How does a small protein grip a surface that mixes charged and oily chemistry? Our target, a NIPSNAP domain-containing protein from Roseobacteraceae, offers helices rich in acidic side chains beside a strand bearing arginines and a tryptophan. A binder must cover the nonpolar patches while finding partners for the polar groups it buries. Ours is a nanobody, numbered sequentially along its chain rather than by an antibody scheme.

Target sequence: MITCFLKYEIDPAKVADFEIYAKAWIHNINCMGGTHHGYWLPSEGPSDLAWCAFSFPSLADYETYRVEMETDPGCIAAYDHSERTKCIRRWDRHFTRPVLTGESPADLGLM

Starting nanobody: QVQLQESGGGLVQAGGSLRLSCAASGSDISIYTMGWYRQAPGKLRELVAAIGSAGRTNYADSVKGRFTISRDNAKNTVYLQMNSLKAEDTAVYYCNAAEIDDSTYYSYWGQGTQVTVSS

Here is the predicted structure of the unmutated complex.
């Protein structure tokens, strides 16, 4: 399982446009074999930063999604929206191996 | 970085055909998703057809079975074959090249070519 974290630098005057982009991508990823974990928009603190995360079961599944999204109408529409509005200045992507379950220290052999 | 030049537009009778060409320069189109969009007066620009770097295609429902997008990477050119044209196909047609890298979406547009379908 792999998880992609994205940090977005956005135009703070266009957070509403970014929210439209975010909602589209939650749908798109969930329809294309991934699991979207959501977006986090500015609240307190910097007004120009947002984050999201999504996962795929394997690198092979992620590679399939990357090929499919190139011509997917929903993905193209989301990118066209971001280009038209200029709501996103840039993003940074980080691919990670998730650890999503916890265990007691006793069960981990730490006690 | 890529410049796009459309050609092949014009006036055509309903039921007729046109072939649009999009010649690219400044960069090799093999890495881009190429697309054709159209915009009629008073309407938003809409995607007509897209062809991915690996050759996968997708079409708007309104043109499926009538329009065919193709790419010739050796000639750095993308085509739109438009058959069975209807009055509703009247629009300015734009070529697009798009790439998604690690930090940005890159999108490049041609100047457009007018297609007018007379009934």
């Amino acid at each position: 399982m792999i998880t992609c974290f994205l940090k977005y630098e956005i135009d703070p005057a266009k957070v509403a446009d970014f929210e439209i982009y975010a909602k589209a991508w939650i749908h798109n990823i969930n329809c294309m074999g991934g699991t979207h974990h959501g977006y986090w928009l500015p609240s307190e603190g910097p007004s120009d930063l947002a984050w999201c995360a999504f996962s795929f079961p394997s690198l092979a599944d992620y590679e399939t999604y990357r090929v499919e999204m190139e011509t997917d109408p929903g993905c193209i529409a989301a990118y066209d929206h971001s280009e038209r509005t200029k709501c996103i200045r840039r993003w940074d992507r980080h691919f990670t191996r998730p650890v999503l379950t916890g265990e007691s220290p006793a069960d981990l052999g730490l006690m | 970085q890529v410049q796009l030049q459309e050609s092949g537009g014009g006036l055509v009778q309903a039921g007729g055909s046109l072939r649009l060409s999009c010649a690219a320069s400044g960069s090799d189109i093999s890495i881009y998703t190429m697309g054709w969009y159209r915009q009629a007066p008073g309407k938003l620009r809409e995607l007509v057809a897209a062809i991915g770097s690996a050759g996968r295609t997708n079409y708007a429902d309104s043109v499926k079975g009538r329009f065919t997008i193709s790419r010739d990477n050796a000639k750095n050119t993308v085509y739109l074959q438009m058959n069975s044209l209807k009055a509703e196909d009247t629009a300015v047609y734009y070529c697009n090249a798009a790439e998604i890298d690690d930090s940005t979406y890159y999108s490049y547009w041609g100047q457009g070519t007018q297609v007018t379908v007379s009934s």

Every structure and outcome here is computed, and none comes from a binding measurement. Each mutant carries a substitution in the nanobody and is compared with the working design, the best so far.

## Ile100Val

Problem: Ile100, in the binder's CDR3 loop, rests against target Met69, Tyr79 and Trp91. Does Ile100Val leave predicted binding intact?

Solution: Yes, and it improves it. Valine keeps the same partners, although binder Tyr105 loses contact with target Trp91. The smaller branched side chain may fit this hydrophobic patch more comfortably. Val100 enters the working design.

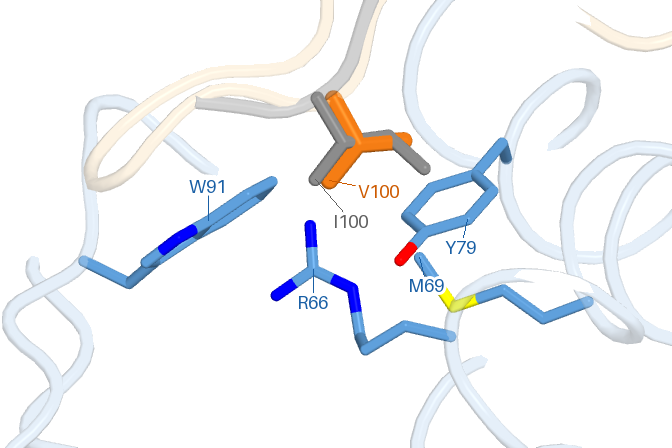
Ile100Val, with the old side chain in gray, the new in orange, and target Arg66, Met69, Tyr79 and Trp91 in blue. Throughout, dashed lines are the polar contacts of just the one model drawn; some don't hold up in repeat predictions, and the text doesn't count them.

## Thr104Gly

Problem: Thr104, in CDR3, only grazes target Trp91. Is the Thr104Gly version a better binder?

Solution: No, it is predicted to be much poorer. The binder shifts, leaving glycine marginally near target Tyr21, Tyr79 and Trp91. New contacts form elsewhere, but binder Val100 leaves target Met69 and Trp91, and binder Ala50 leaves target Thr71. Threonine probably supports a loop shape that flexible glycine cannot maintain.

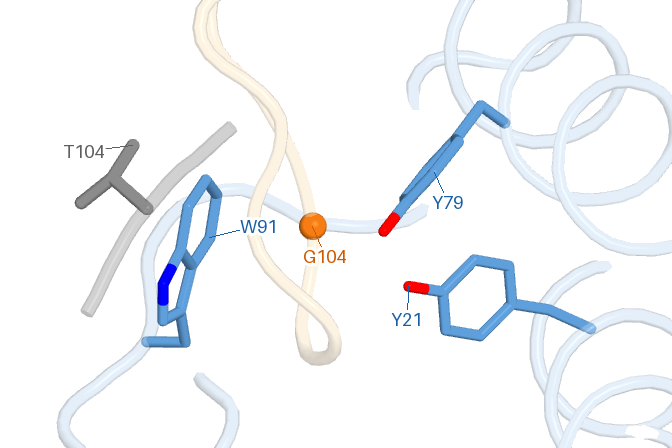
Thr104Gly with target Tyr21, Tyr79 and Trp91.

## Asp102Gly

Problem: Asp102, in CDR3, forms a salt bridge with target Arg93 and hydrogen-bonds through its backbone to target Trp91. Could Asp102Gly give a tighter hold?

Solution: No, the modelled hold is looser. The backbone bond survives and binder Tyr105 regains target Trp91, but the salt bridge is gone. Losing that charge pair is the likely cost.

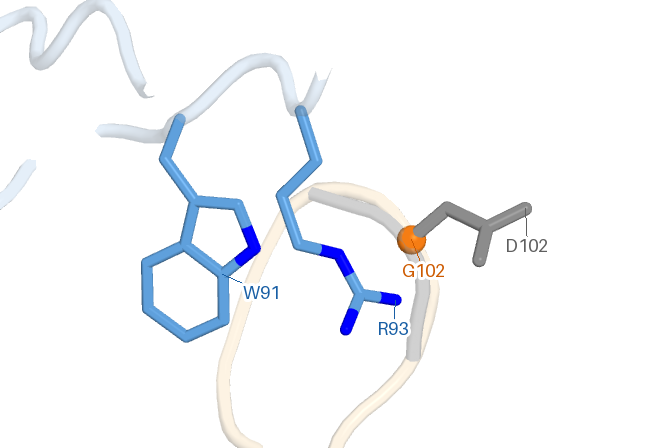
Asp102Gly with target Trp91 and Arg93.

## Tyr105Leu

Problem: Tyr105, in CDR3, lies against target Tyr79 and Glu83. Does Tyr105Leu reduce affinity?

Solution: Yes, predicted affinity falls sharply. The mutant finds no reliable placement on the target, so there are no new contacts to read. Leucine is hydrophobic too, but presumably cannot replace the reach and flat face of the ring.

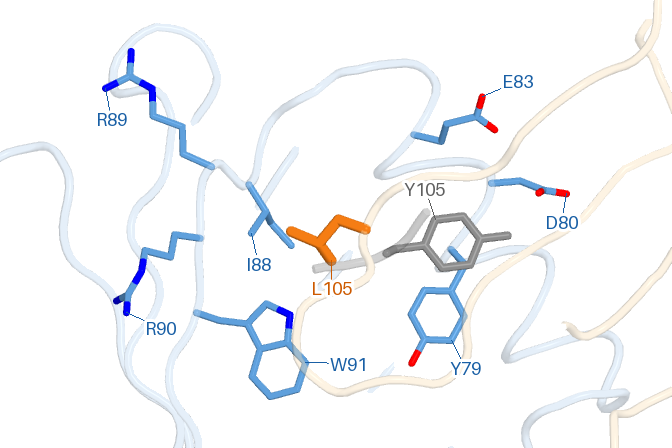
Tyr105Leu amid target residues including Tyr79, Glu83 and Trp91.

## Thr33His

Problem: Thr33, in CDR1, sits at the edge of contact with target Glu70 and Thr71. Does Thr33His leave binding intact?

Solution: No, it severely impairs predicted binding, and no dependable complex emerges. The larger ring may be hard to accommodate in this particular design, though no contacts are available to show it.

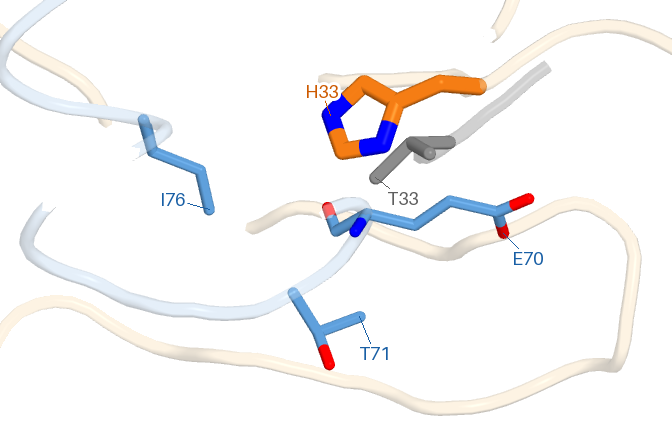
Thr33His with target Glu70, Thr71 and Ile76.

## Gly52Ser

Problem: Gly52, in CDR2, only brushes target Glu70 and Thr71. Does Gly52Ser make a better binder?

Solution: No, the prediction is a poorer one. Serine presses against target Glu70, and binder Arg56 gains contact with target Val67, but binder Ser53 loses its hydrogen bonds to Glu70. Even a small side chain here seems to interfere with its neighbor's bonding.

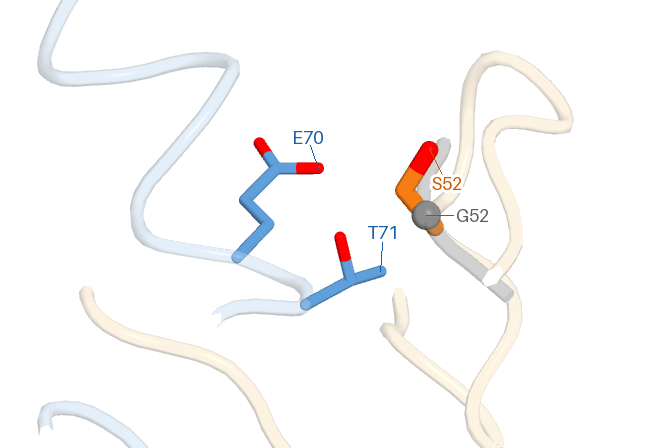
Gly52Ser with target Glu70 and Thr71.

## Asp101Gln

Problem: Asp101, in CDR3, makes only glancing contact with target Trp91 and Arg93. Could Asp101Gln tighten the hold?

Solution: No, a looser hold is expected. Glutamine skims only target Trp91, while binder Ser103 and Tyr105 gain contacts with that tryptophan. These changes do not explain the decline; perhaps the longer side chain suits the loop poorly.

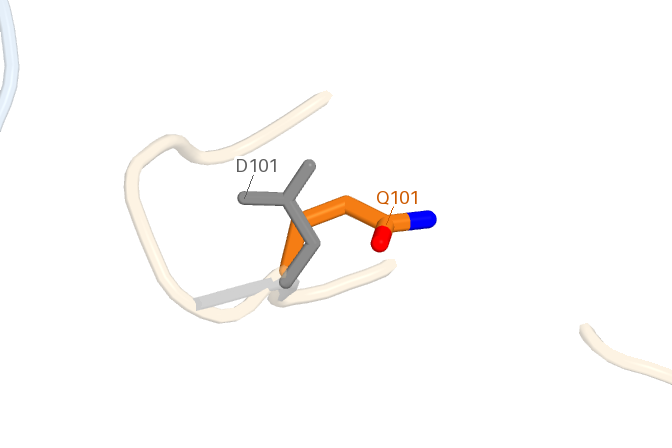
Close-up of Asp101Gln.

## Asp101Pro

Problem: The working design still has Asp101, just within reach of target Trp91 and Arg93. Does Asp101Pro reduce affinity?

Solution: Yes, computed affinity drops steeply. Proline keeps the same faint contacts, so the cause may lie in the backbone. Its ring removes the amide hydrogen and restricts the angles that the loop can adopt.

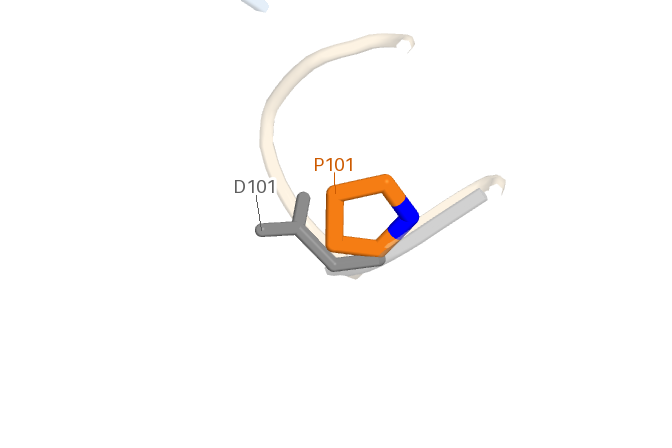
Close-up of Asp101Pro.

## Ser53Arg

Problem: Ser53, in CDR2, hydrogen-bonds to target Glu70 through both backbone and side chain. Does Ser53Arg leave binding intact?

Solution: Yes, predicted binding is essentially untouched. Arginine keeps the backbone bond and trades the hydroxyl's bond for a salt bridge to the same glutamate. The new attraction may only repay the cost of ordering a long side chain. Ser53 stays.

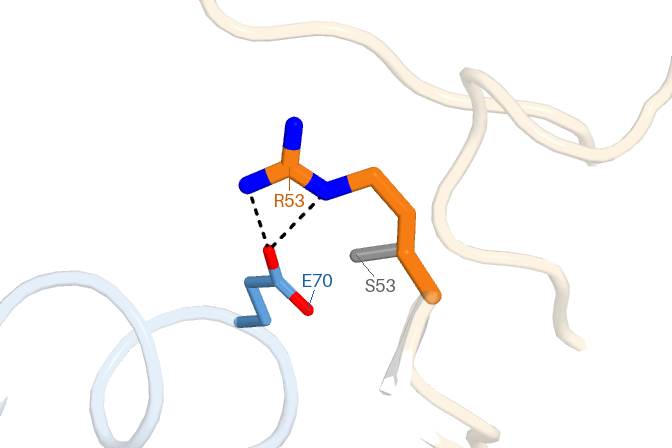
Ser53Arg with target Glu70.

## Ser103Val

Problem: Ser103, in CDR3, shares a backbone-to-backbone hydrogen bond with target Trp91. Is the Ser103Val version a better binder?

Solution: No, it is modelled as far poorer. The binder moves, and valine settles against target Leu6, Tyr8, Ile88 and Trp91, its backbone bonding to target Tyr21. Binder residues 102 and 103 lose their backbone bonds to Trp91, and binder Val100 loses much of its packing. The new hydrophobic contacts apparently cannot compensate for the original pairing with the strand.

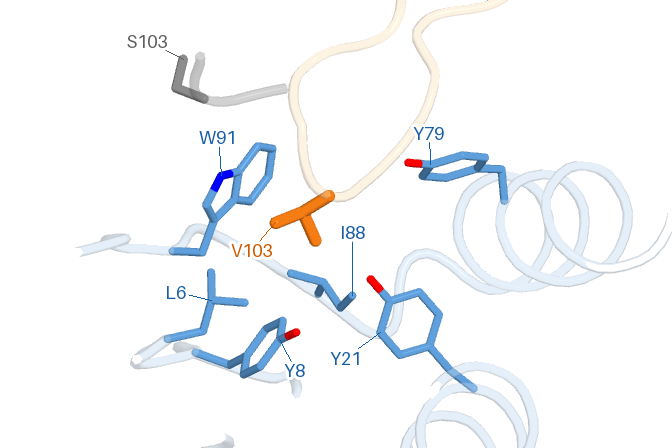
Ser103Val with target Leu6, Tyr8, Tyr21, Ile88 and Trp91.

## Ile51Thr

Problem: Ile51, in CDR2, scarcely reaches target Thr71. Could Ile51Thr give a tighter hold?

Solution: No, the predicted hold stays similar. Threonine is equally peripheral, which suggests that this side chain contributes little to the interface. Ile51 stays.

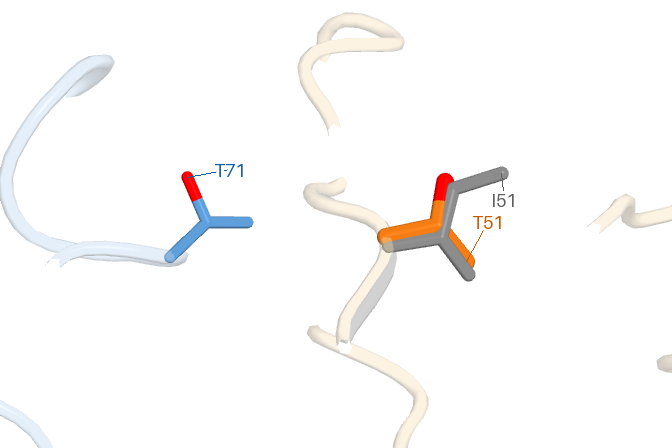
Ile51Thr with target Thr71.

## Asp102Thr

Problem: Binder Asp102 pairs its charge with target Arg93 and bonds its backbone to target Trp91. Does Asp102Thr reduce affinity?

Solution: Yes, expected affinity falls greatly, with no trustworthy binding arrangement. Like glycine, threonine lacks the negative charge. It fares worse than glycine, possibly because branching next to the backbone also strains the loop.

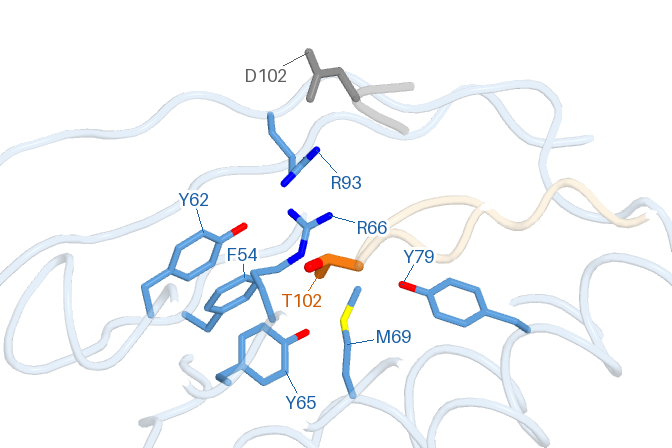
Asp102Thr amid target residues including Phe54, Arg66, Tyr79 and Arg93.

## Ala50Pro

Problem: Ala50, at the start of CDR2, sits against target Thr71. Does Ala50Pro leave binding intact?

Solution: Yes, and predicted binding improves. Proline keeps target Thr71 and also reaches target Ile76, so its compact nonpolar ring probably fills the space more fully. Binder Asn58 stops packing against Thr71, while binder Tyr105 regains target Trp91. The working design becomes Ala50Pro/Ile100Val.

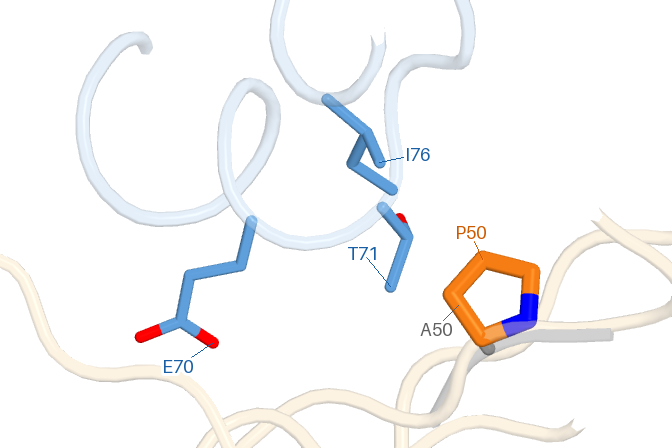
Ala50Pro with target Glu70, Thr71 and Ile76.

## Tyr105Leu with Pro50 present

Problem: Binder Tyr105 now covers target Tyr79, Glu83 and Trp91. Does Tyr105Leu make a better binder in this setting?

Solution: No, it is again predicted to be much poorer. Leucine touches target Tyr79 and Trp91 but misses Glu83, which instead hydrogen-bonds to binder Ser107. Binder Val100 also loses Trp91. Tyrosine's broad ring seems necessary to span this surface.

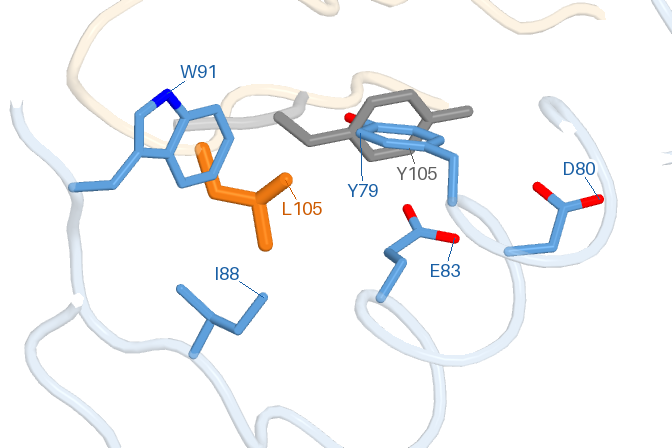
Tyr105Leu with target Tyr79, Asp80, Glu83, Ile88 and Trp91.

## Arg56Tyr

Problem: Arg56, in CDR2, is now only lightly in touch with target Glu68 and Thr71. Could Arg56Tyr tighten the hold?

Solution: No, the computed hold is far looser, and the binder cannot be placed with confidence. Such light contacts hardly explain this. Arginine's positive charge may complement the acidic surroundings from a distance, or the stiff ring may fit badly.

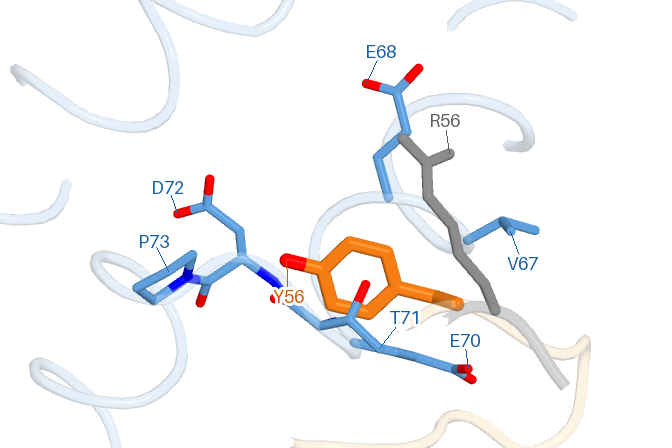
Arg56Tyr amid target residues including Val67, Glu68, Glu70 and Asp72.

## Pro50Gln

Problem: Binder Pro50 nestles against target Thr71 and Ile76. Does Pro50Gln reduce affinity?

Solution: Yes, predicted affinity drops heavily, and no convincing complex forms. A space that accepts alanine and prefers proline is probably too small and too nonpolar for glutamine.

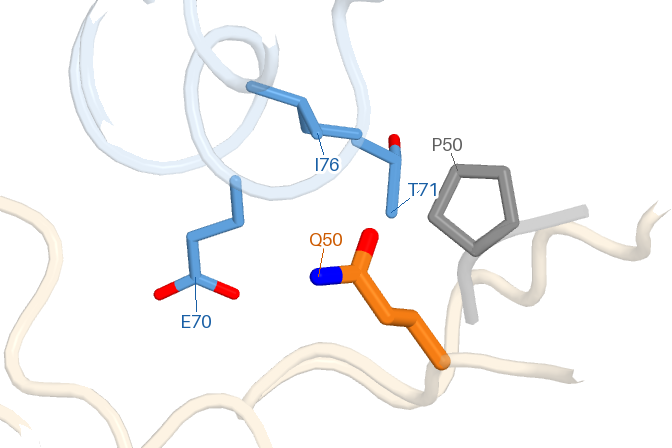
Pro50Gln with target Glu70, Thr71 and Ile76.

## Asp101Ser

Problem: Binder Asp101 still hovers at the margin of target Trp91 and Arg93. Does Asp101Ser leave binding intact?

Solution: Yes, and modelled binding improves. The backbone at 101 now hydrogen-bonds to both target residues. Serine may let the loop settle against the strand in a way that bulkier aspartate and glutamine, or rigid proline, do not. The working design becomes Ala50Pro/Ile100Val/Asp101Ser.

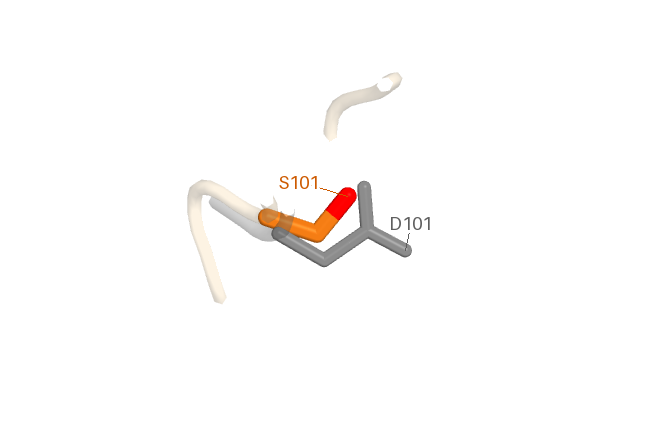
Close-up of Asp101Ser.

## Thr33His with Pro50 and Ser101 present

Problem: Binder Thr33 now leans on target Glu70. Is the Thr33His version a better binder here?

Solution: No, the two are predicted to be on par, and Thr33 stays. Histidine takes over the contact with target Glu70. The same substitution was very damaging earlier, so its effect depends on the background, although the contacts do not reveal why.

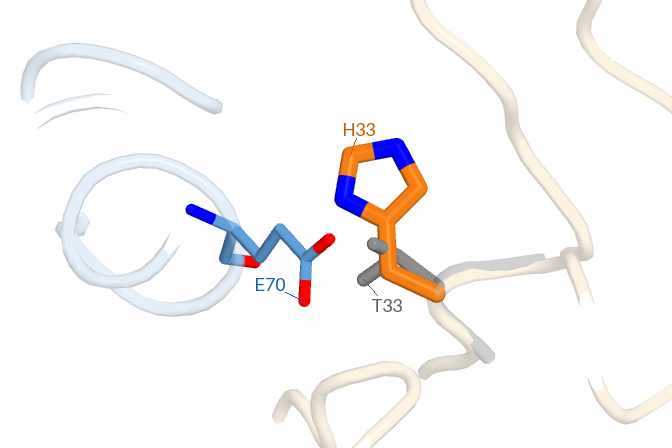
Thr33His with target Glu70.

## What the target asks of a binder

The best design overall is Ala50Pro/Ile100Val/Asp101Ser. It has a confidently modelled interface and is predicted to bind far better than the starting nanobody.

Final sequence: QVQLQESGGGLVQAGGSLRLSCAASGSDISIYTMGWYRQAPGKLRELVAPIGSAGRTNYADSVKGRFTISRDNAKNTVYLQMNSLKAEDTAVYYCNAAEVSDSTYYSYWGQGTQVTVSS

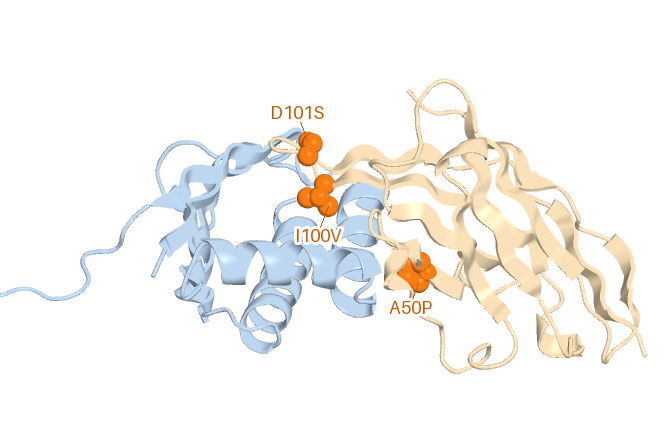
The final complex, with the target in pale blue, the binder in pale orange and the side chains that differ from the start as orange spheres.

The predictions favor a CDR3 whose backbone, from 101 to 103, hydrogen-bonds to the target strand around Trp91. They favor small polar serines at 101 and 103, a negative charge at 102 for target Arg93, and threonine over glycine at 104. On either side, compact Val100 packs against target Met69, Tyr79 and Trp91, and aromatic Tyr105 spans target Tyr79 and Glu83.

Against the helices, they favor a small nonpolar residue at binder position 50, with proline the best tried, facing target Thr71 and Ile76. Position 52 does better as glycine, 53 as serine or arginine bonding to target Glu70, and 56 as arginine. Binder Tyr37, Leu47 and Asn58 also contact the target, at Asp80, Ile76 and Thr71 respectively, but their importance is untested.

The predictions disfavor added bulk at 52, a long polar side chain at 50 or 101, proline at 101, valine at 103, and loss of the charge at 56 or 102 or the ring at 105. Above all, they favor small refinements that preserve the existing pose, since extra contacts bring no predicted benefit here when they displace the hydrogen bonds already in place.